# Nanobody mutations against a VapC family toxin

The target is a type II toxin-antitoxin system VapC family toxin from a Chloroflexia bacterium.

Target sequence: MRTLLDTCVISEMKRSDANPLVRAAVAQRGQDNLFVSAISLGEIQIGISLLPAGRRRMELERWFPDVVKGYADHILPIDLDTALIWGNLSARPQFRGRHRLSVDLLIAATALNHGMSVMTRNTKDFADTGVMLIDPWQGID

Starting nanobody, numbered sequentially along the chain: QVQLQESGGGLVQPGGSLRLSCAASGSNSYMQNAGWYRQPPGKQREWVATINIYGKTFYADSVKGRFAISRDNAKNTVYLQMNDLKPEDTAVYYCNAFIDLRESWGQGTQVTVSS

Predicted structure:
Amino acid sequence: MRTLLDTCVISEMKRSDANPLVRAAVAQRGQDNLFVSAISLGEIQIGISLLPAGRRRMELERWFPDVVKGYADHILPIDLDTALIWGNLSARPQFRGRHRLSVDLLIAATALNHGMSVMTRNTKDFADTGVMLIDPWQGID
Amino acid sequence: QVQLQESGGGLVQPGGSLRLSCAASGSNSYMQNAGWYRQPPGKQREWVATINIYGKTFYADSVKGRFAISRDNAKNTVYLQMNDLKPEDTAVYYCNAFIDLRESWGQGTQVTVSS
Repeated sequence: MRTLLDTCVISEMKRSDANPLVRAAVAQRGQDNLFVSAISLGEIQIGISLLPAGRRRMELERWFPDVVKGYADHILPIDLDTALIWGNLSARPQFRGRHRLSVDLLIAATALNHGMSVMTRNTKDFADTGVMLIDPWQGID
Repeated sequence: QVQLQESGGGLVQPGGSLRLSCAASGSNSYMQNAGWYRQPPGKQREWVATINIYGKTFYADSVKGRFAISRDNAKNTVYLQMNDLKPEDTAVYYCNAFIDLRESWGQGTQVTVSS
């Protein structure tokens, strides 16, 4: 099934010592079925921009354009349909006043719009959104 | 336990049509996201079409304008109407759906487009 990768999965796959279960779950989907939200790439950019000048920041600045290029047209924007789904999710009582979940709800809305699952470690953050969740750290199911 | 069963595959001439069906059994829940994948001979499984929970449809570029995915919630069934079939459409076609909060796959149905 076509699968939207949450930021934590993208970050894990960068590591040379990435969790083997996560590698297997991503590999099982096939590269043509892997997607990322533009918002998740924005979260990575926040992390890079917050780093002081130095070797670590330079390494990430070299790596990140390759990630963007590698996903190419598998980078999903926030379009009108997604924004309206996000609005409906955000208005639900269990999500109102929980501003720290706004990014997670945008990722959920993107997945709902495109009929995708979300691969994430943080399944509790997506609870009650109606999105199909895969936790690759607990093995492939 | 949910089971997905594909049907409607077969041998067809180029330019012909087939309609694939995928019925879910073993659940009272509707399919949520549903889709079709295919595995051509000697190639990796590839995505064909998806229908989301709102009824919005998505297609691979190679099948746009020729294939149409639809669903019948009362029958818990998803369909793939395949028109103007070409030899490159030859593959095993797999149904895939989320139902009862888990991903399910059918066993596959063979589609062969040949003179």

Nothing here was measured in the lab: all structures and effects on binding are a model's predictions.

## 1. N52G+F98W

Predicted binding is sharply reduced against the starting design. The nanobody's N52, in CDR2, originally hydrogen-bonds to the backbone of target N113, while F98, in CDR3, rests against target M1 and M132. Glycine removes the bonding side chain and tryptophan adds bulk, but the variant cannot be placed reliably on the target, so neither can be singled out.

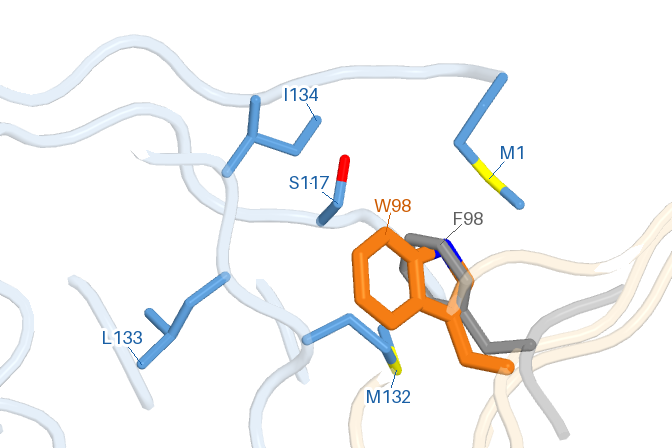
F98W beside target M1, S117 and M132, with the old side chain gray, the new one orange and target residues blue. Each close-up shows one of several predicted models, with close polar atoms joined by dashes; the discussion ignores those that don't recur across predictions.

## 2. N52T

This mutation is predicted to be very damaging. Threonine loses the hydrogen bond to the target's N113 backbone and finds no lasting contact. The nanobody shifts, with F58 reaching target G115 while Y54 leaves target I85. The shorter, branched side chain probably cannot reach where asparagine's amide did.

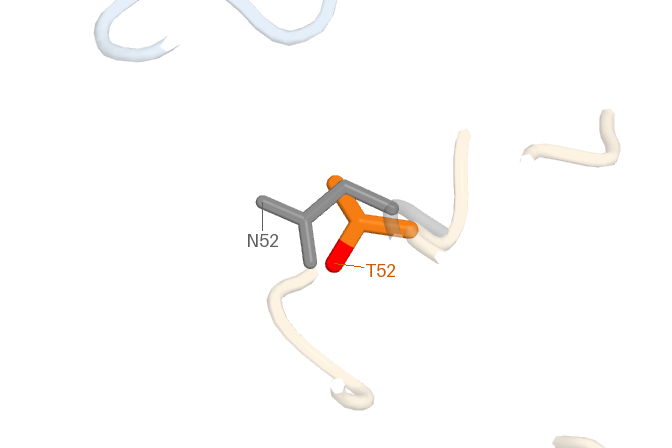
N52T, with the old binder laid onto the new pose and no target residue close enough to draw.

## 3. T50Q+F98L

Predicted binding is greatly reduced. In the starting design, CDR2's T50 lies against target G115 and F98 against target M1 and M132. A longer glutamine might crowd the backbone at G115, but this variant has no dependable pose, and the leucine's share of the loss is unknown.

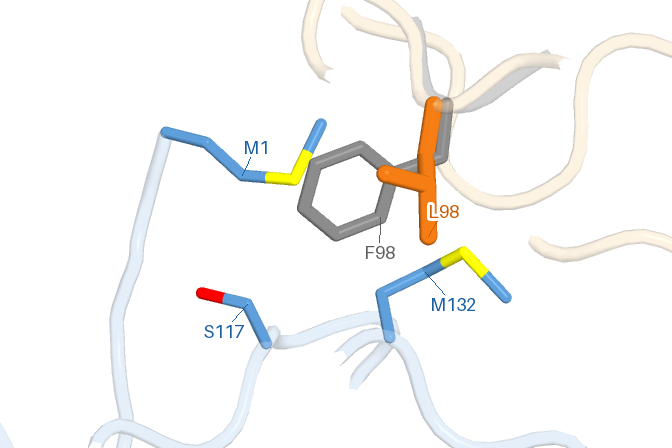
F98L near target M1, S117 and M132, with the variant laid onto the earlier pose.

## 4. N33A

Predicted binding is improved, making this variant the current lead. The nanobody's N33, in CDR1, both touched target G115 and hydrogen-bonded to its backbone. Alanine keeps only the touch, and nanobody Y54 also loses contact with target L112. Lost contacts don't explain a gain, though a small methyl group may fit this spot more comfortably than an amide.

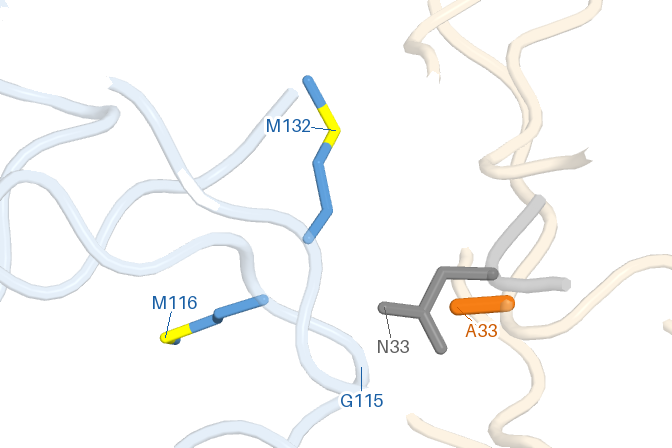
N33A with target G115, M116 and M132.

## 5. N52T

On the N33A background, threonine is again predicted to be highly damaging. N52 lies against target N113 and bonds to its backbone, whereas T52 only rests on target H114. That contact appears to be a poor substitute for a well-aimed hydrogen bond.

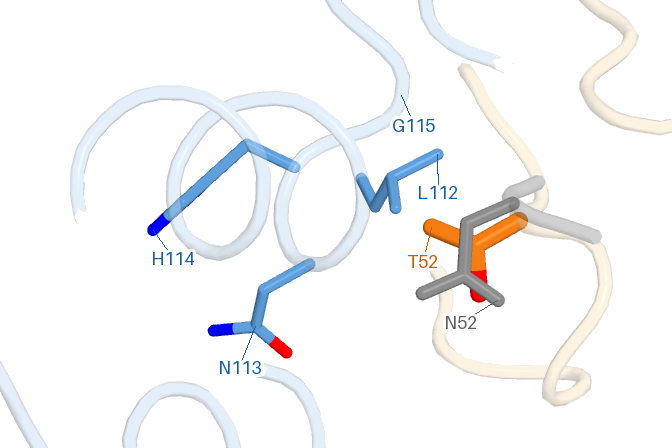
N52T beside target L112, N113, H114 and G115.

## 6. F58M

The result is a large reduction in predicted binding. F58, in CDR2, covers target N113 and H114, while methionine holds only H114. The pose moves: nanobody N52 trades its backbone bond for other hydrogen bonds to target D81 and N113, and framework Y37 loses its bond to the target's R2 backbone. A flat, rigid ring likely seats the nanobody better than a flexible chain.

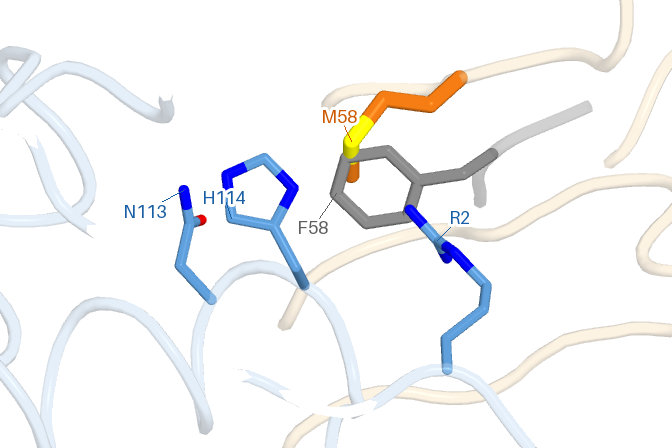
F58M with target R2, N113 and H114.

## 7. K56A

Alanine here is predicted to be severely damaging. K56, in CDR2, forms a salt bridge with target D81 and a hydrogen bond to target N113. Alanine can do neither, and no reliable pose remains. Because this is a lone mutation, it suggests that lysine's reach and positive charge help anchor the loop.

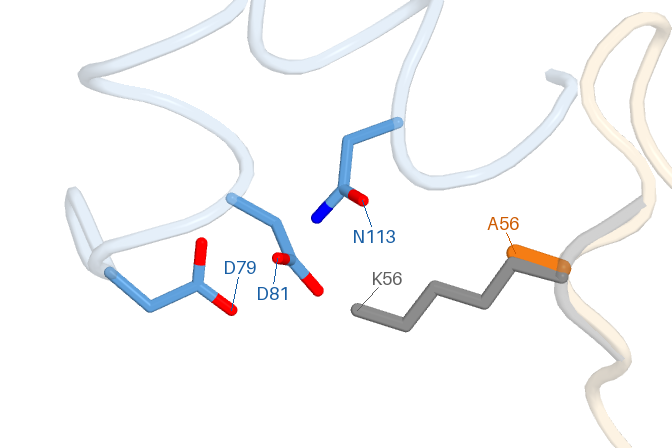
K56A near target D79, D81 and N113, with the variant laid onto the earlier pose.

## 8. S29I+L101N

The pair is predicted to be advantageous and joins N33A in the current lead. Nanobody position 29, in CDR1, has no consistent target contact before or after. In CDR3, L101 had none either, and asparagine merely grazes target M132. These contacts explain little, and the gain can't be assigned to either mutation.

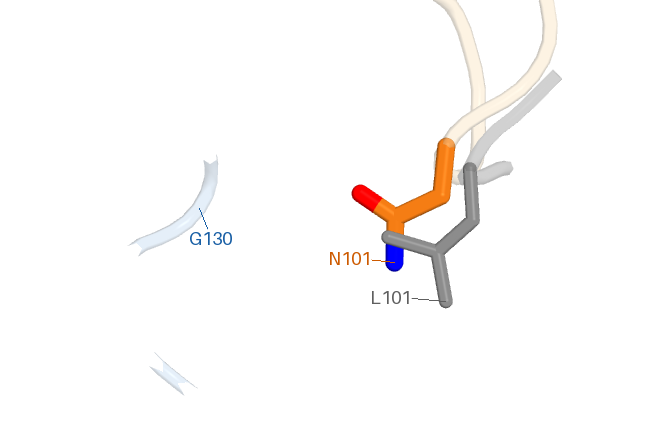
L101N with target G130.

## 9. N52T

Predicted binding is reduced on this background too, though less steeply. Threonine again exchanges the contact and backbone bond with target N113 for a contact with H114. Nanobody Y37 gains a bond to the target's M1 backbone, while T50 and Y54 reach target G115 and L112. These gains may soften the loss, but the lead keeps asparagine.

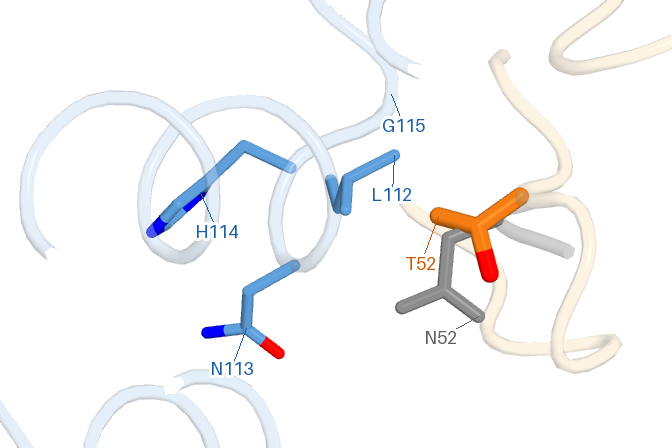
N52T alongside target L112, N113, H114 and G115.

## 10. F98Q+E103Q

Together these CDR3 mutations are predicted to be very damaging. In the current lead, F98 touches target M1, M116, S117 and M132. E103 lies against target M1 and M132, bonds to the M1 backbone and forms a salt bridge with target R29.

In the variant's shifted pose, Q98 bonds to the target's G130 backbone instead, and Q103 retains only M132. Losing the negative charge at 103 is a plausible cause, but the pair doesn't isolate it.

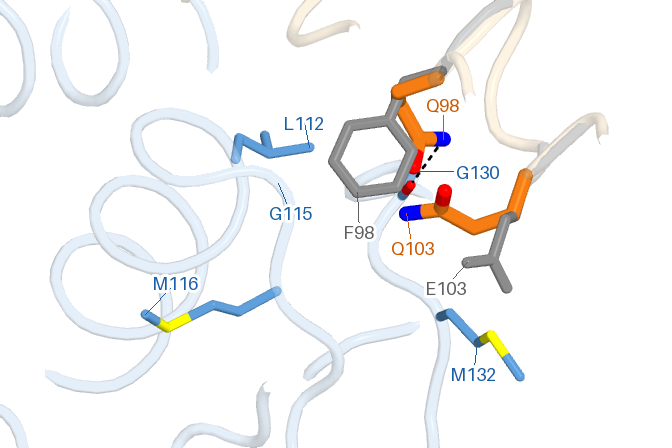
F98Q+E103Q near target G115, M116, G130 and M132, with the old binder laid onto the new pose.

## 11. Y54R

Arginine leaves predicted binding much reduced. Y54, in CDR2, sits against target I85, while R54 touches target L84 and forms a salt bridge with D81. Meanwhile nanobody K56 loses its hydrogen bond to target N113, and E103 loses its links to the target's M1 backbone and R29. Arginine may compete with K56 around D81, so the new salt bridge seems to cost more than it brings.

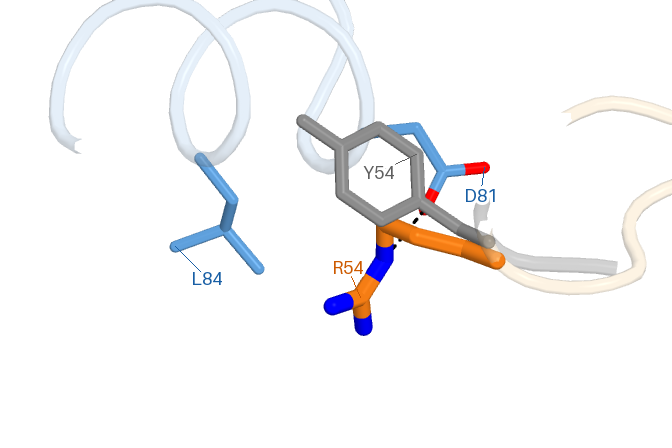
Y54R with target D81 and L84, the old binder laid onto the new pose.

## 12. F98D

Aspartate is predicted to be tolerated, with no clear gain, so the current lead stands. Of phenylalanine's contacts with target M1, M116, S117 and M132, only M132 survives, while nanobody T50 picks up target G115. The ring at 98 apparently contributes less than its broad footprint suggests.

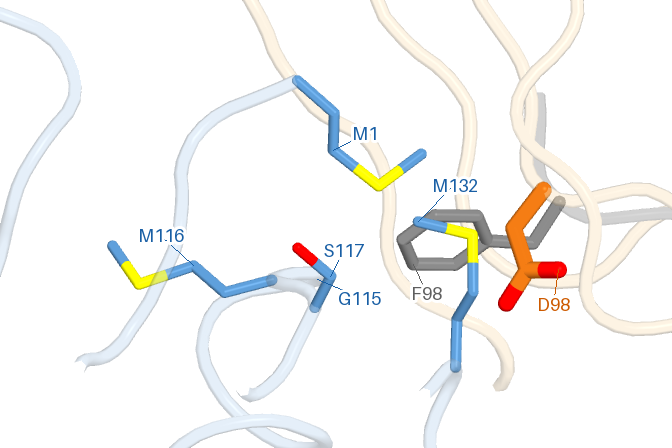
F98D among target M1, G115, M116, S117 and M132.

## 13. I29S+N101G

Predicted binding is essentially unchanged, and the lead keeps I29 and N101. Nanobody position 29 still makes no stable contact. Glycine gives up the faint touch on target M132, and nanobody Q32 loses a hydrogen bond to the target's G130 backbone. Neither I29 nor N101 looks essential.

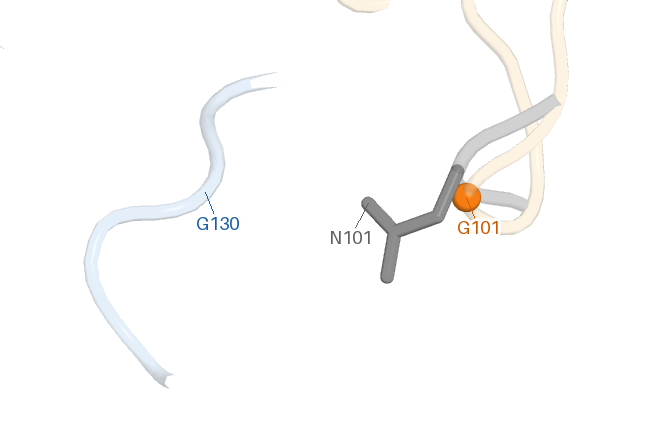
N101G with target G130.

## 14. Q32G+F98Q

Predicted binding is improved, and both mutations enter the current lead. Glycine at CDR1 position 32 drops the bond to the target's G130 backbone. Q98 stays against target M1 and M132 but gives up M116 and S117. Thinner contacts don't account for the gain, and neither mutation can take the credit alone. Still, Q98 works here with E103 intact, which adds to the suspicion that E103Q drove the loss in variant 10.

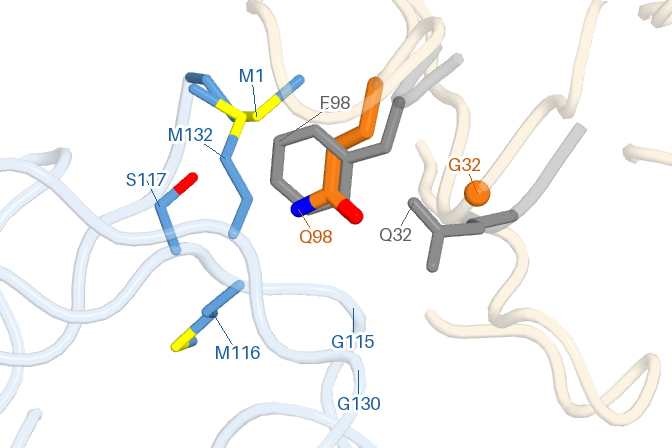
Q32G+F98Q with target M1, M116, S117, G130 and M132.

## 15. N52D+E103Y

This combination is predicted to be strongly damaging, and no trustworthy pose emerges. N52 had bonded to the target's N113 backbone, and aspartate lacks its hydrogen-donating amide. E103 had engaged target M1, M132 and R29, and tyrosine lacks its charge. Either change could be responsible.

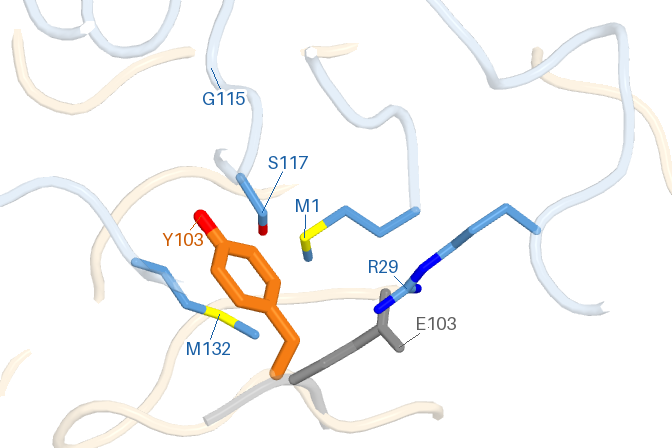
E103Y near target M1, R29 and M132, with the variant laid onto the earlier pose.

## The final design and what the target wants

The best design is variant 14, carrying S29I+Q32G+N33A+F98Q+L101N. Its predicted binding is far better than the starting design's, and its interface is modelled with confidence.

Final sequence: QVQLQESGGGLVQPGGSLRLSCAASGSNIYMGAAGWYRQPPGKQREWVATINIYGKTFYADSVKGRFAISRDNAKNTVYLQMNDLKPEDTAVYYCNAQIDNRESWGQGTQVTVSS

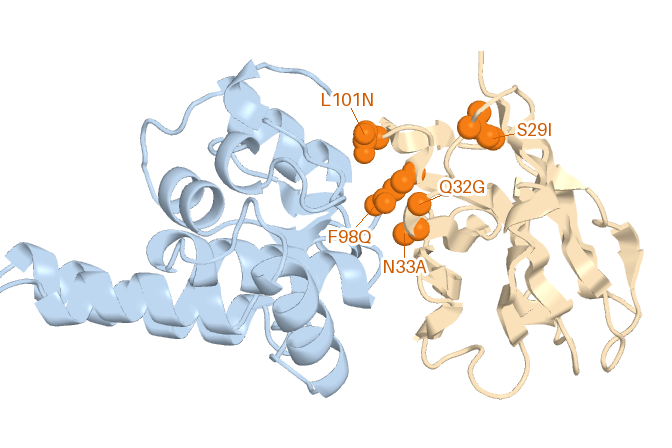
The final complex, with the target pale blue, the binder pale orange and side chains that differ from the start as orange spheres.

The predictions favor keeping the CDR2 contacts: asparagine at 52 for the target's N113 backbone, tyrosine at 54 against I85, lysine at 56 for D81 and N113, and phenylalanine at 58 over N113 and H114. In CDR1, they favor a small alanine at 33 against target G115.

At the target's N-terminus, they favor glutamate at 103, which engages target M1 and R29, though it was never changed alone. Nanobody Y37, W47 and N96 also hold target M1 and R2, but went untested. Position 98 accepts a polar side chain, and nanobody positions 29, 32 and 101 need no firm target contact.

The changes to avoid, as modelled, are threonine at 52, arginine at 54, alanine at 56 and methionine at 58. Neutralizing 103 also looks risky.